Interviewer: The target is an outer membrane protein from Gammaproteobacteria, with the sequence: MTRSGDNIILNMPNNVTFDSSSATLKPAGANTLTGVAMVLKEYPKTAVNVVGYTDSTGSHDLNMRLSQQRADSVASSLITQGVDASRIRTSGMGPANPIASNSTAEGKAQNRRVEITLSPLQ

The starting minibinder is: QFSSSGYVFRPEYSEDFSDEAALAFQFANFLASIAYLMAPPGPENEKKLEKEVKKFAKELQKLLKRGDLKKMEKLGKKEYKRVKKMFSQ

Modelled complex:
């Protein structure tokens, strides 16, 4: 997790957060989001940006759709648990913004993630 | 560019280090970052926070290895209250 000025980023790896090739949350992902929702309700003057990413393999169109669906699944979990929907934006960015090499299995696993970023509301 | 980690407790890697443990440490660092923004500045407060984050991460990792999701939820709620009380904010 990164601290950058007023922004706080939580990295949720896809392989532990979601079922394979799905936007369905695994238990560990769902439980973590319960904790996240509790924190977000204590700090209501923050914007929540949820961005899904993939590795560079496979169809670009499928990666864009799956990453968006995963971001939406995270947002829906937070909203169901009482986070105001007006605070949340979602994006699916597919293989954009890699954080590790797409040439190794380990790097691809790191790139397959959802990032939740908190920033001050305007 | 979005980055992966910042103010971070990083456990030593081992053969038993699971994806669930990685997620637990990511969430622990998320709480730490929030608490750090709320804490008065100073190396003493950073040291208190780092100690608490390491303790929480170890407890959470044990529960993740067993797959005891109910106890994980209880631990997360308890830790949030403890961190909030630590800095009175």
């Amino acid at each position: 997790m990164t601290r950058s000025g007023d922004n706080i980023i939580l990295n949720m790896p896809n392989n532990v957060t979601f079922d394979s090739s799905s936007a369905t949350l695994k238990p560990a992902g769902a439980n973590t989001l319960t904790g996240v929702a509790m924190v977000l309700k204590e700090y209501p003057k923050t914007a929540v940006n949820v961005v899904g990413y993939t590795d560079s393999t496979g169809s670009h169109d499928l990666n864009m759709r799956l990453s968006q669906q995963r971001a939406d699944s995270v947002a829906s979990s937070l909203i169901t648990q009482g986070v105001d929907a007006s605070r949340i934006r979602t994006s699916g960015m597919g293989p954009a913004n890699p954080i590790a090499s797409n040439s190794t299995a380990e790097g691809k696993a790191q790139n397959r993630r959802v990032e939740i970023t908190l920033s001050p509301l305007q | 560019q979005f980055s992966s980690s910042g103010y971070v407790f990083r456990p030593e890697y081992s053969e038993d280090f699971s994806d669930e443990a990685a997620l637990a440490f990511q969430f622990a660092n998320f709480l730490a970052s929030i608490a750090y923004l709320m804490a008065p500045p100073g190396p003493e407060n950073e040291k208190k926070l780092e100690k608490e984050v390491k303790k929480f991460a170890k407890e959470l990792q044990k529960l993740l290895k067993r797959g005891d999701l109910k106890k994980m939820e209880k631990l997360g709620k308890k830790e949030y209250k403890r961190v909030k009380k630590m800095f009175s904010q």

Designer: All structures and binding outcomes here are computer predictions, not measurements.

Interviewer: What does Leu23→Val/Lys84→His do to the binder?

Designer: Computed binding goes down. The mutations sit in helices 1 and 3, but neither sequence is placed reliably on the target, so contacts cannot explain the drop. The start remains the parent sequence.

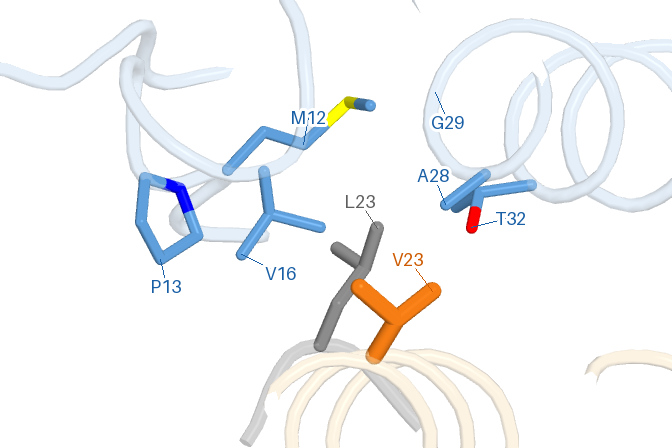
Leu23→Val, with the old side chain gray, the new one orange, and target residues including Met12, Val16 and Thr32 blue. The close-ups each come from a single predicted structure, whose polar contacts are dashed; the discussion ignores those that don't recur across predictions.

Interviewer: And Phe2→Leu/Glu20→His?

Designer: Predicted affinity rises, and both are kept. The binder now has a defined position, with His20 in helix 1 against target Val16, while loop residue Leu2 makes no lasting contact. Histidine may suit that nonpolar neighbor better than charged glutamate, though neither mutation is isolated.

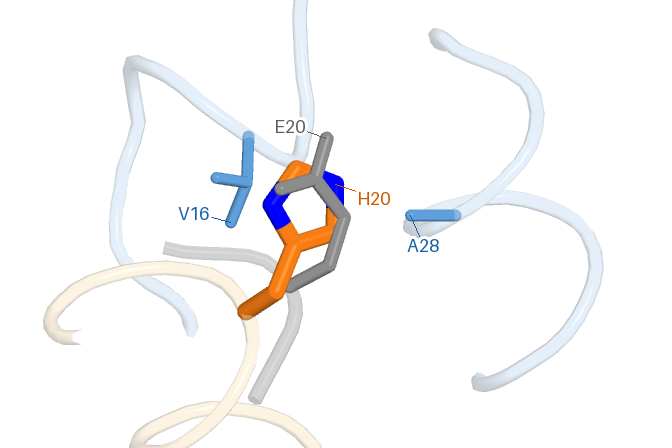
Glu20→His beside target Val16 and Ala28.

Interviewer: What about Phe30→Ser/Pro40→Gln?

Designer: A large predicted loss, so the parent sequence stays. Binder Phe30, in helix 1, rests on target Ile8, Leu10 and Val36, whereas loop residue Pro40 only grazes target Arg3. The variant has no reliable placement, plausibly because small, polar serine cannot cover that hydrophobic patch.

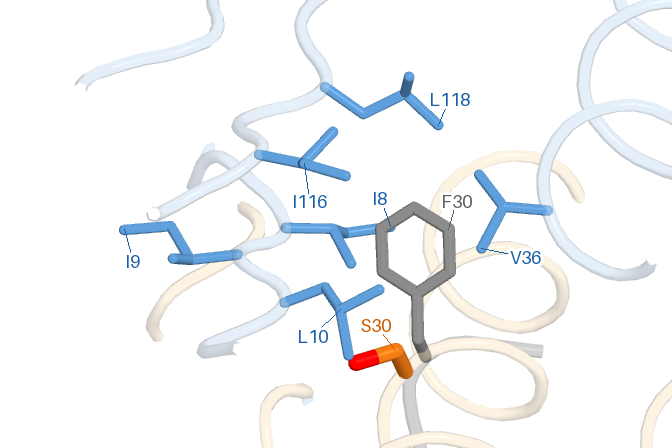
Phe30→Ser overlaid on the parent pose, with target Ile8, Leu10 and Val36.

Interviewer: How does Gln1→Phe/Ala39→Leu/Tyr80→Phe fare?

Designer: It is predicted to weaken binding sharply and is dropped. In the parent sequence, Gln1 has no stable contact, the Ala39 loop backbone hydrogen-bonds to target Arg3, and Tyr80 in helix 3 lies against target Val39 and Tyr43 while hydrogen-bonding to Glu42. Phenylalanine lacks tyrosine's hydroxyl, which may partly explain why docking becomes uncertain.

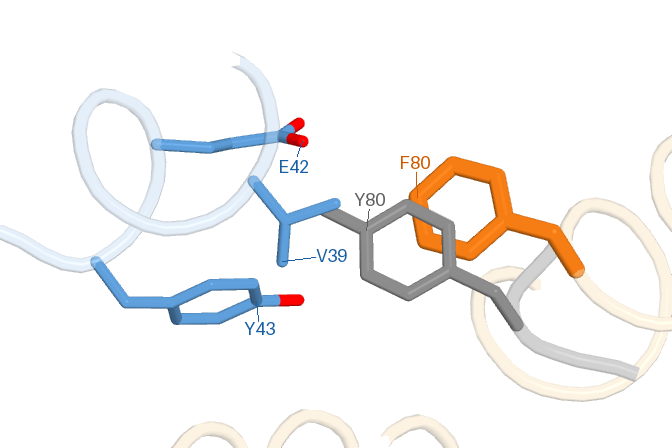
Tyr80→Phe overlaid on the parent pose, with target Val39, Glu42 and Tyr43.

Interviewer: What does Leu23→Val/Lys84→His do on this parent sequence?

Designer: Predicted affinity falls steeply, and neither is kept. Binder Leu23 nestles among target Met12, Pro13, Val16, Ala28 and Thr32, and Lys84 forms a salt bridge with target Glu42. Valine is shorter and histidine mostly uncharged, so either could account for the unresolved placement.

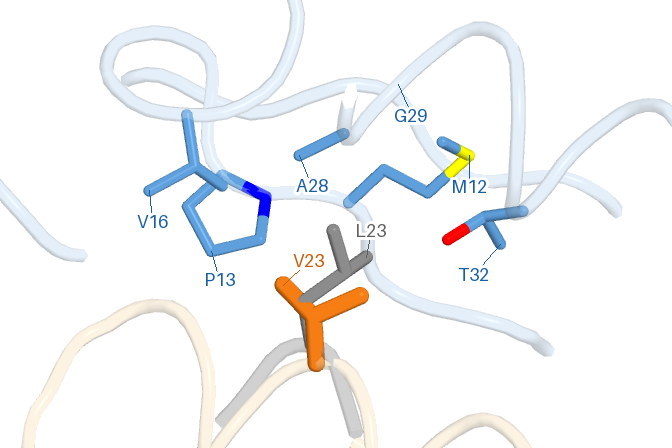
Leu23→Val among target Met12, Pro13, Val16 and Thr32.

Interviewer: And Leu2→Val/Pro40→Glu?

Designer: Computed binding drops a long way, so both are discarded. These binder loop positions offer only Pro40's light touch on target Arg3, which hardly explains losing a dependable pose. Proline may be holding its loop in shape.

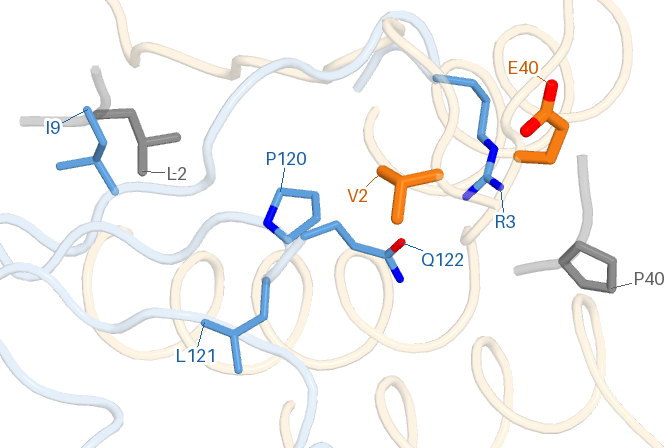
Leu2→Val/Pro40→Glu overlaid on the parent pose, with target Arg3, Ile9 and Pro120.

Interviewer: What happens with His20→Glu/Lys84→Ala?

Designer: The pair is predicted to impair binding severely, and the parent sequence stands. It removes both the histidine against target Val16 and the charge paired with target Glu42. No clear docking remains, and either change could be responsible.

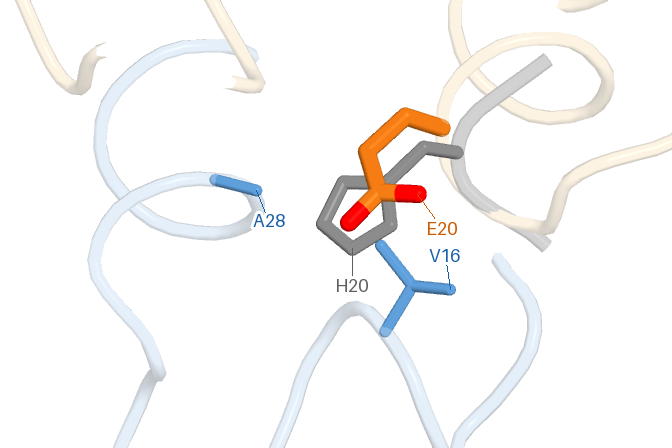
His20→Glu near target Val16 and Ala28.

Interviewer: How about Phe30→Tyr/Leu49→Phe?

Designer: A heavy predicted loss rules it out. The new hydroxyl may fit poorly where binder Phe30 meets target Ile8, Leu10 and Val36. Binder Leu49, in helix 2, has no regular target partner, but enlarging it could disturb the fold. The variant's placement is too uncertain to tell.

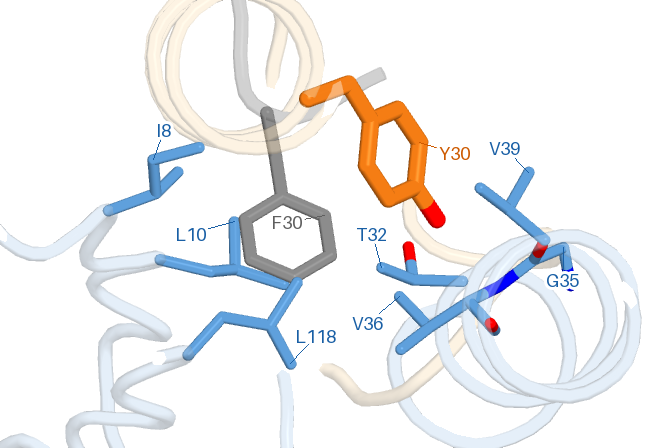
Phe30→Tyr overlaid on the parent pose, with target Ile8, Leu10 and Val36.

Interviewer: And Leu31→Arg alone?

Designer: Computed binding is essentially unchanged, and the parent sequence stays. Leu31 in helix 1 leans on target Val39, while arginine just brushes Gly35 and Val39. This suggests an edge position that tolerates charge.

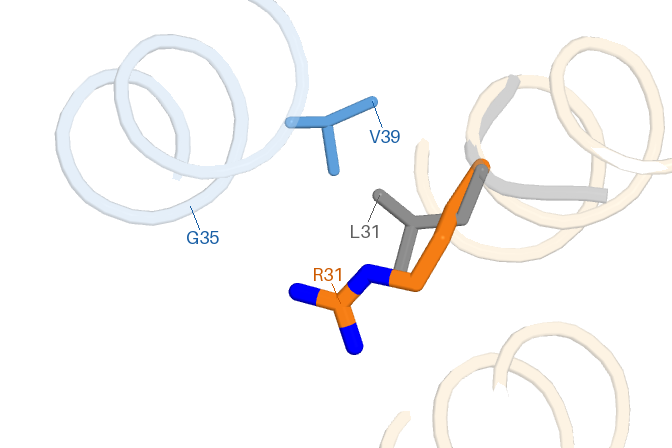
Leu31→Arg beside target Gly35 and Val39.

Interviewer: What comes of Tyr7→Asn/Ile34→Thr?

Designer: It is predicted to improve binding and becomes the parent sequence. Binder loop position 7 has no lasting contact either way, and Thr34 in helix 1 keeps isoleucine's target partners, Val39, Tyr43 and Leu118. The binder shifts: Phe30 gains target Val39 as Leu31 loses it, and Leu37 reaches target Pro120. The smaller threonine may allow this resettling, but its share is unknown.

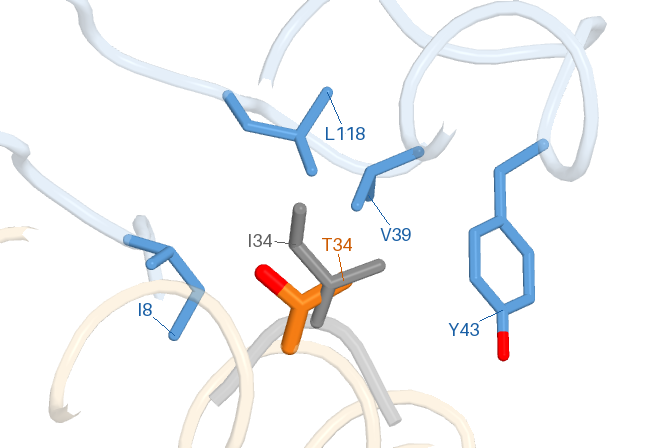
Ile34→Thr with target Ile8, Val39, Tyr43 and Leu118.

Interviewer: And Asn7→Ile/Leu23→Val?

Designer: Predicted affinity plunges, so neither carries forward. Binder Asn7 has no stable contact to lose, whereas Leu23 fills the site around target Met12, Val16 and Thr32. Valine's shorter reach is a plausible reason the variant finds no convincing position.

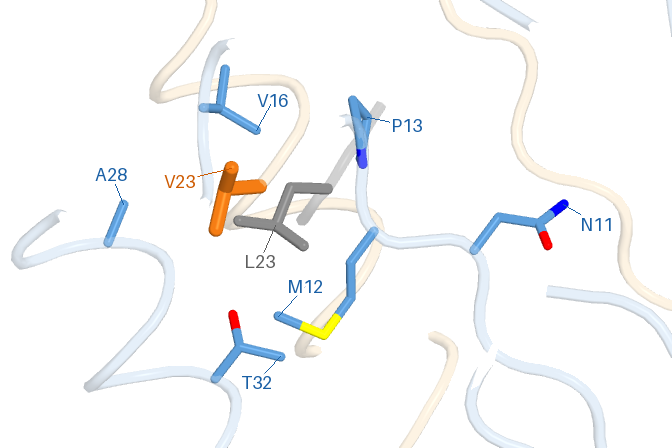
Leu23→Val with target Met12, Pro13, Val16 and Ala28.

Interviewer: What about Asn7→His?

Designer: Predicted binding holds about level, and asparagine stays. The binder shifts, but neither side chain engages the target consistently.

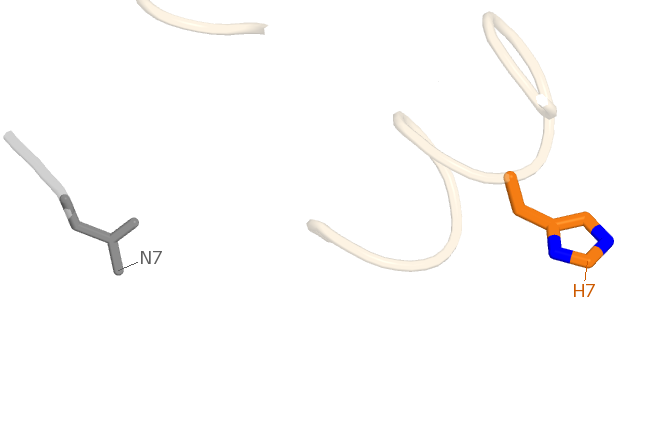
Asn7→His, with the old binder overlaid on the new pose and no target residue close enough to draw.

Interviewer: How does Asp19→Glu/Leu37→Thr/Lys84→Tyr do?

Designer: Computed binding goes far down, and the variant is set aside. In the parent sequence, loop residue Asp19 touches target Val16, Leu37 in helix 1 lies against target Asp6, Ile8 and Pro120, and Lys84 pairs with target Glu42. Less hydrophobic bulk and a missing charge could both contribute to the uncertain docking.

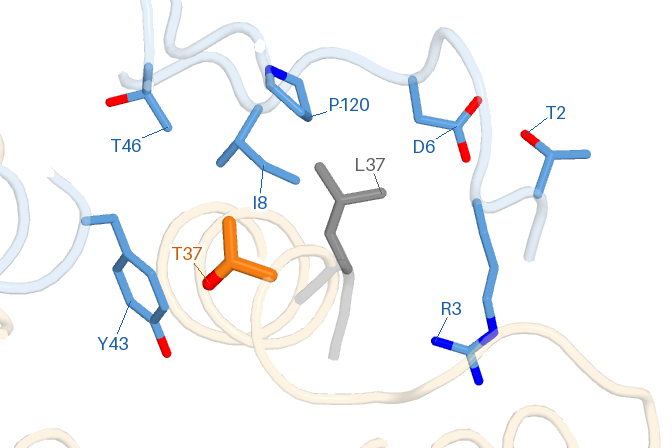
Leu37→Thr overlaid on the parent pose, with target Asp6, Ile8 and Pro120.

Interviewer: And Val8→Ile/Phe30→Leu?

Designer: The predicted loss is large, and both are dropped. Binder loop residue Val8 lacks a steady partner, but Phe30 spans target Ile8, Leu10, Val36, Val39 and Leu118. The variant cannot be placed reliably, suggesting that leucine, though hydrophobic, does not replace the broad ring.

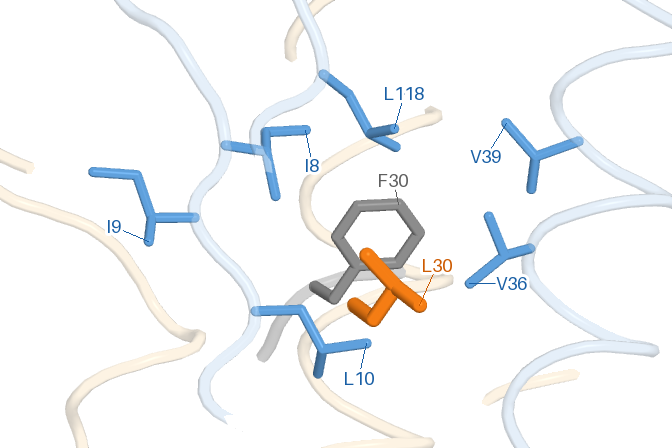
Phe30→Leu with target Ile8, Leu10, Val36, Val39 and Leu118.

Interviewer: What does Gly67→Lys do?

Designer: Predicted affinity rises greatly, and the mutation is kept. This loop position has no persistent target contact before or after, so the effect appears indirect. Binder Gly6 gains a backbone-to-backbone hydrogen bond with target Asn7, while binder Asn7 and Pro11 settle against target Ile8 and Ile9, respectively. Meanwhile, binder Gln26 loses its hydrogen bond to the target Asn11 backbone, Phe27 leaves target Val36, and Thr34 leaves target Leu118. The contacts do not reveal how lysine brings this about.

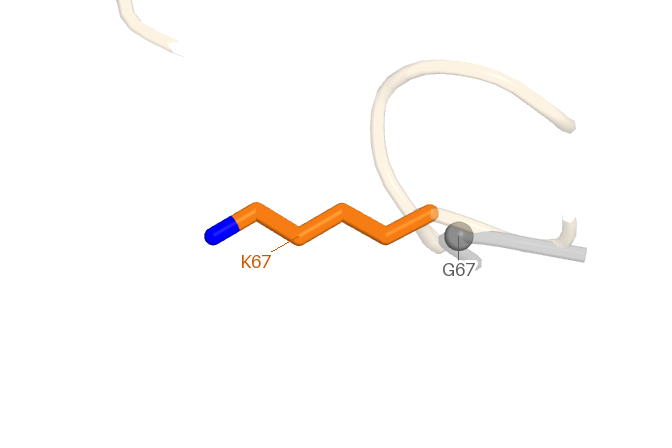
Gly67→Lys, with no target residue near enough to draw.

Interviewer: And Gly6→Ser/Lys84→Arg?

Designer: It is predicted to weaken binding greatly, so the parent sequence stays. Binder Arg84 keeps the salt bridge to target Glu42 and adds packing there and on Tyr43, which it also hydrogen-bonds. Binder Tyr36 and Ala39 gain contacts with target Met1 and Arg3. However, Ser6 loses the backbone bond to target Asn7, and binder Asn7 lets go of target Ile8 and Ile9. The loop may need a backbone shape that glycine adopts more easily.

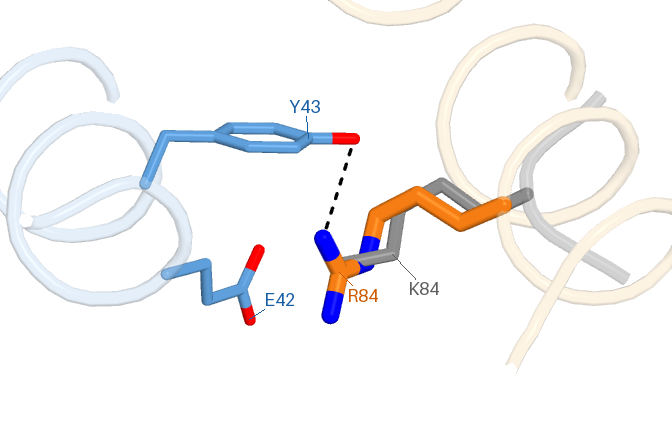
Lys84→Arg beside target Glu42 and Tyr43.

Interviewer: What about Leu2→Phe/Leu31→Arg/Lys84→Arg?

Designer: A predicted gain, and all three are kept. Binder Phe2 has no settled contact, and Arg31 rests on target Val39, which leucine only skimmed. Arg84 trades the salt bridge for packing against target Glu42 and Tyr43 and a hydrogen bond to Tyr43. Binder Phe27 gains target Leu10 and Val36, while Asp19 loses a hydrogen bond to target Asn15. No single mutation can be credited, but Arg84's presence here points to Ser6 as the previous variant's problem.

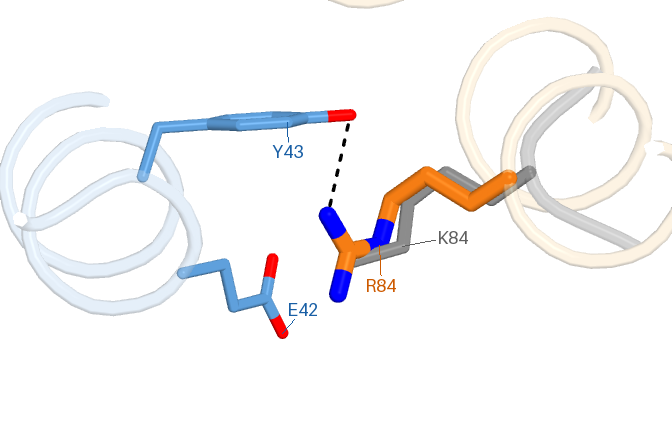
Lys84→Arg with target Glu42 and Tyr43.

Interviewer: Which design is best overall?

Designer: That variant, whose computed binding is far above the start's: QFSSSGNVFRPEYSEDFSDHAALAFQFANFRASTAYLMAPPGPENEKKLEKEVKKFAKELQKLLKRKDLKKMEKLGKKEYKRVRKMFSQ

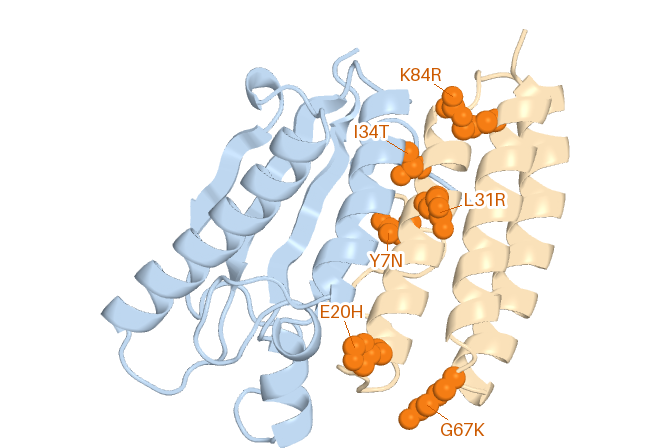
The whole final complex, with the target pale blue, the binder pale orange and side chains that differ from the start as orange spheres.

Interviewer: What does this target want from a binder?

Designer: The predictions favor a hydrophobic face on helix 1: Leu23 reaching toward target Met12 and Val16, Phe27 and Phe30 covering target Leu10 and Val36, and Leu37 meeting target Ile8 and Pro120. Alongside these, they favor His20 by target Val16 and a compact Thr34 by target Val39, while binder position 31 accepts leucine or arginine.

On helix 3, they favor hydrogen-bonding Tyr80 and a long, positive side chain at 84, facing target Glu42 and Tyr43. In the binder's loops, they favor Gly6 and Asn7 lying along the target strand from Asn7 to Ile9, and Lys67, the only mutation to give a predicted gain alone.

They argue against shortening binder Leu23 or Leu37, replacing Phe30, Gly6 or Pro40, and removing Tyr80's hydroxyl or the charge at 84. Each of those cautions is inferred from variants carrying more than one mutation.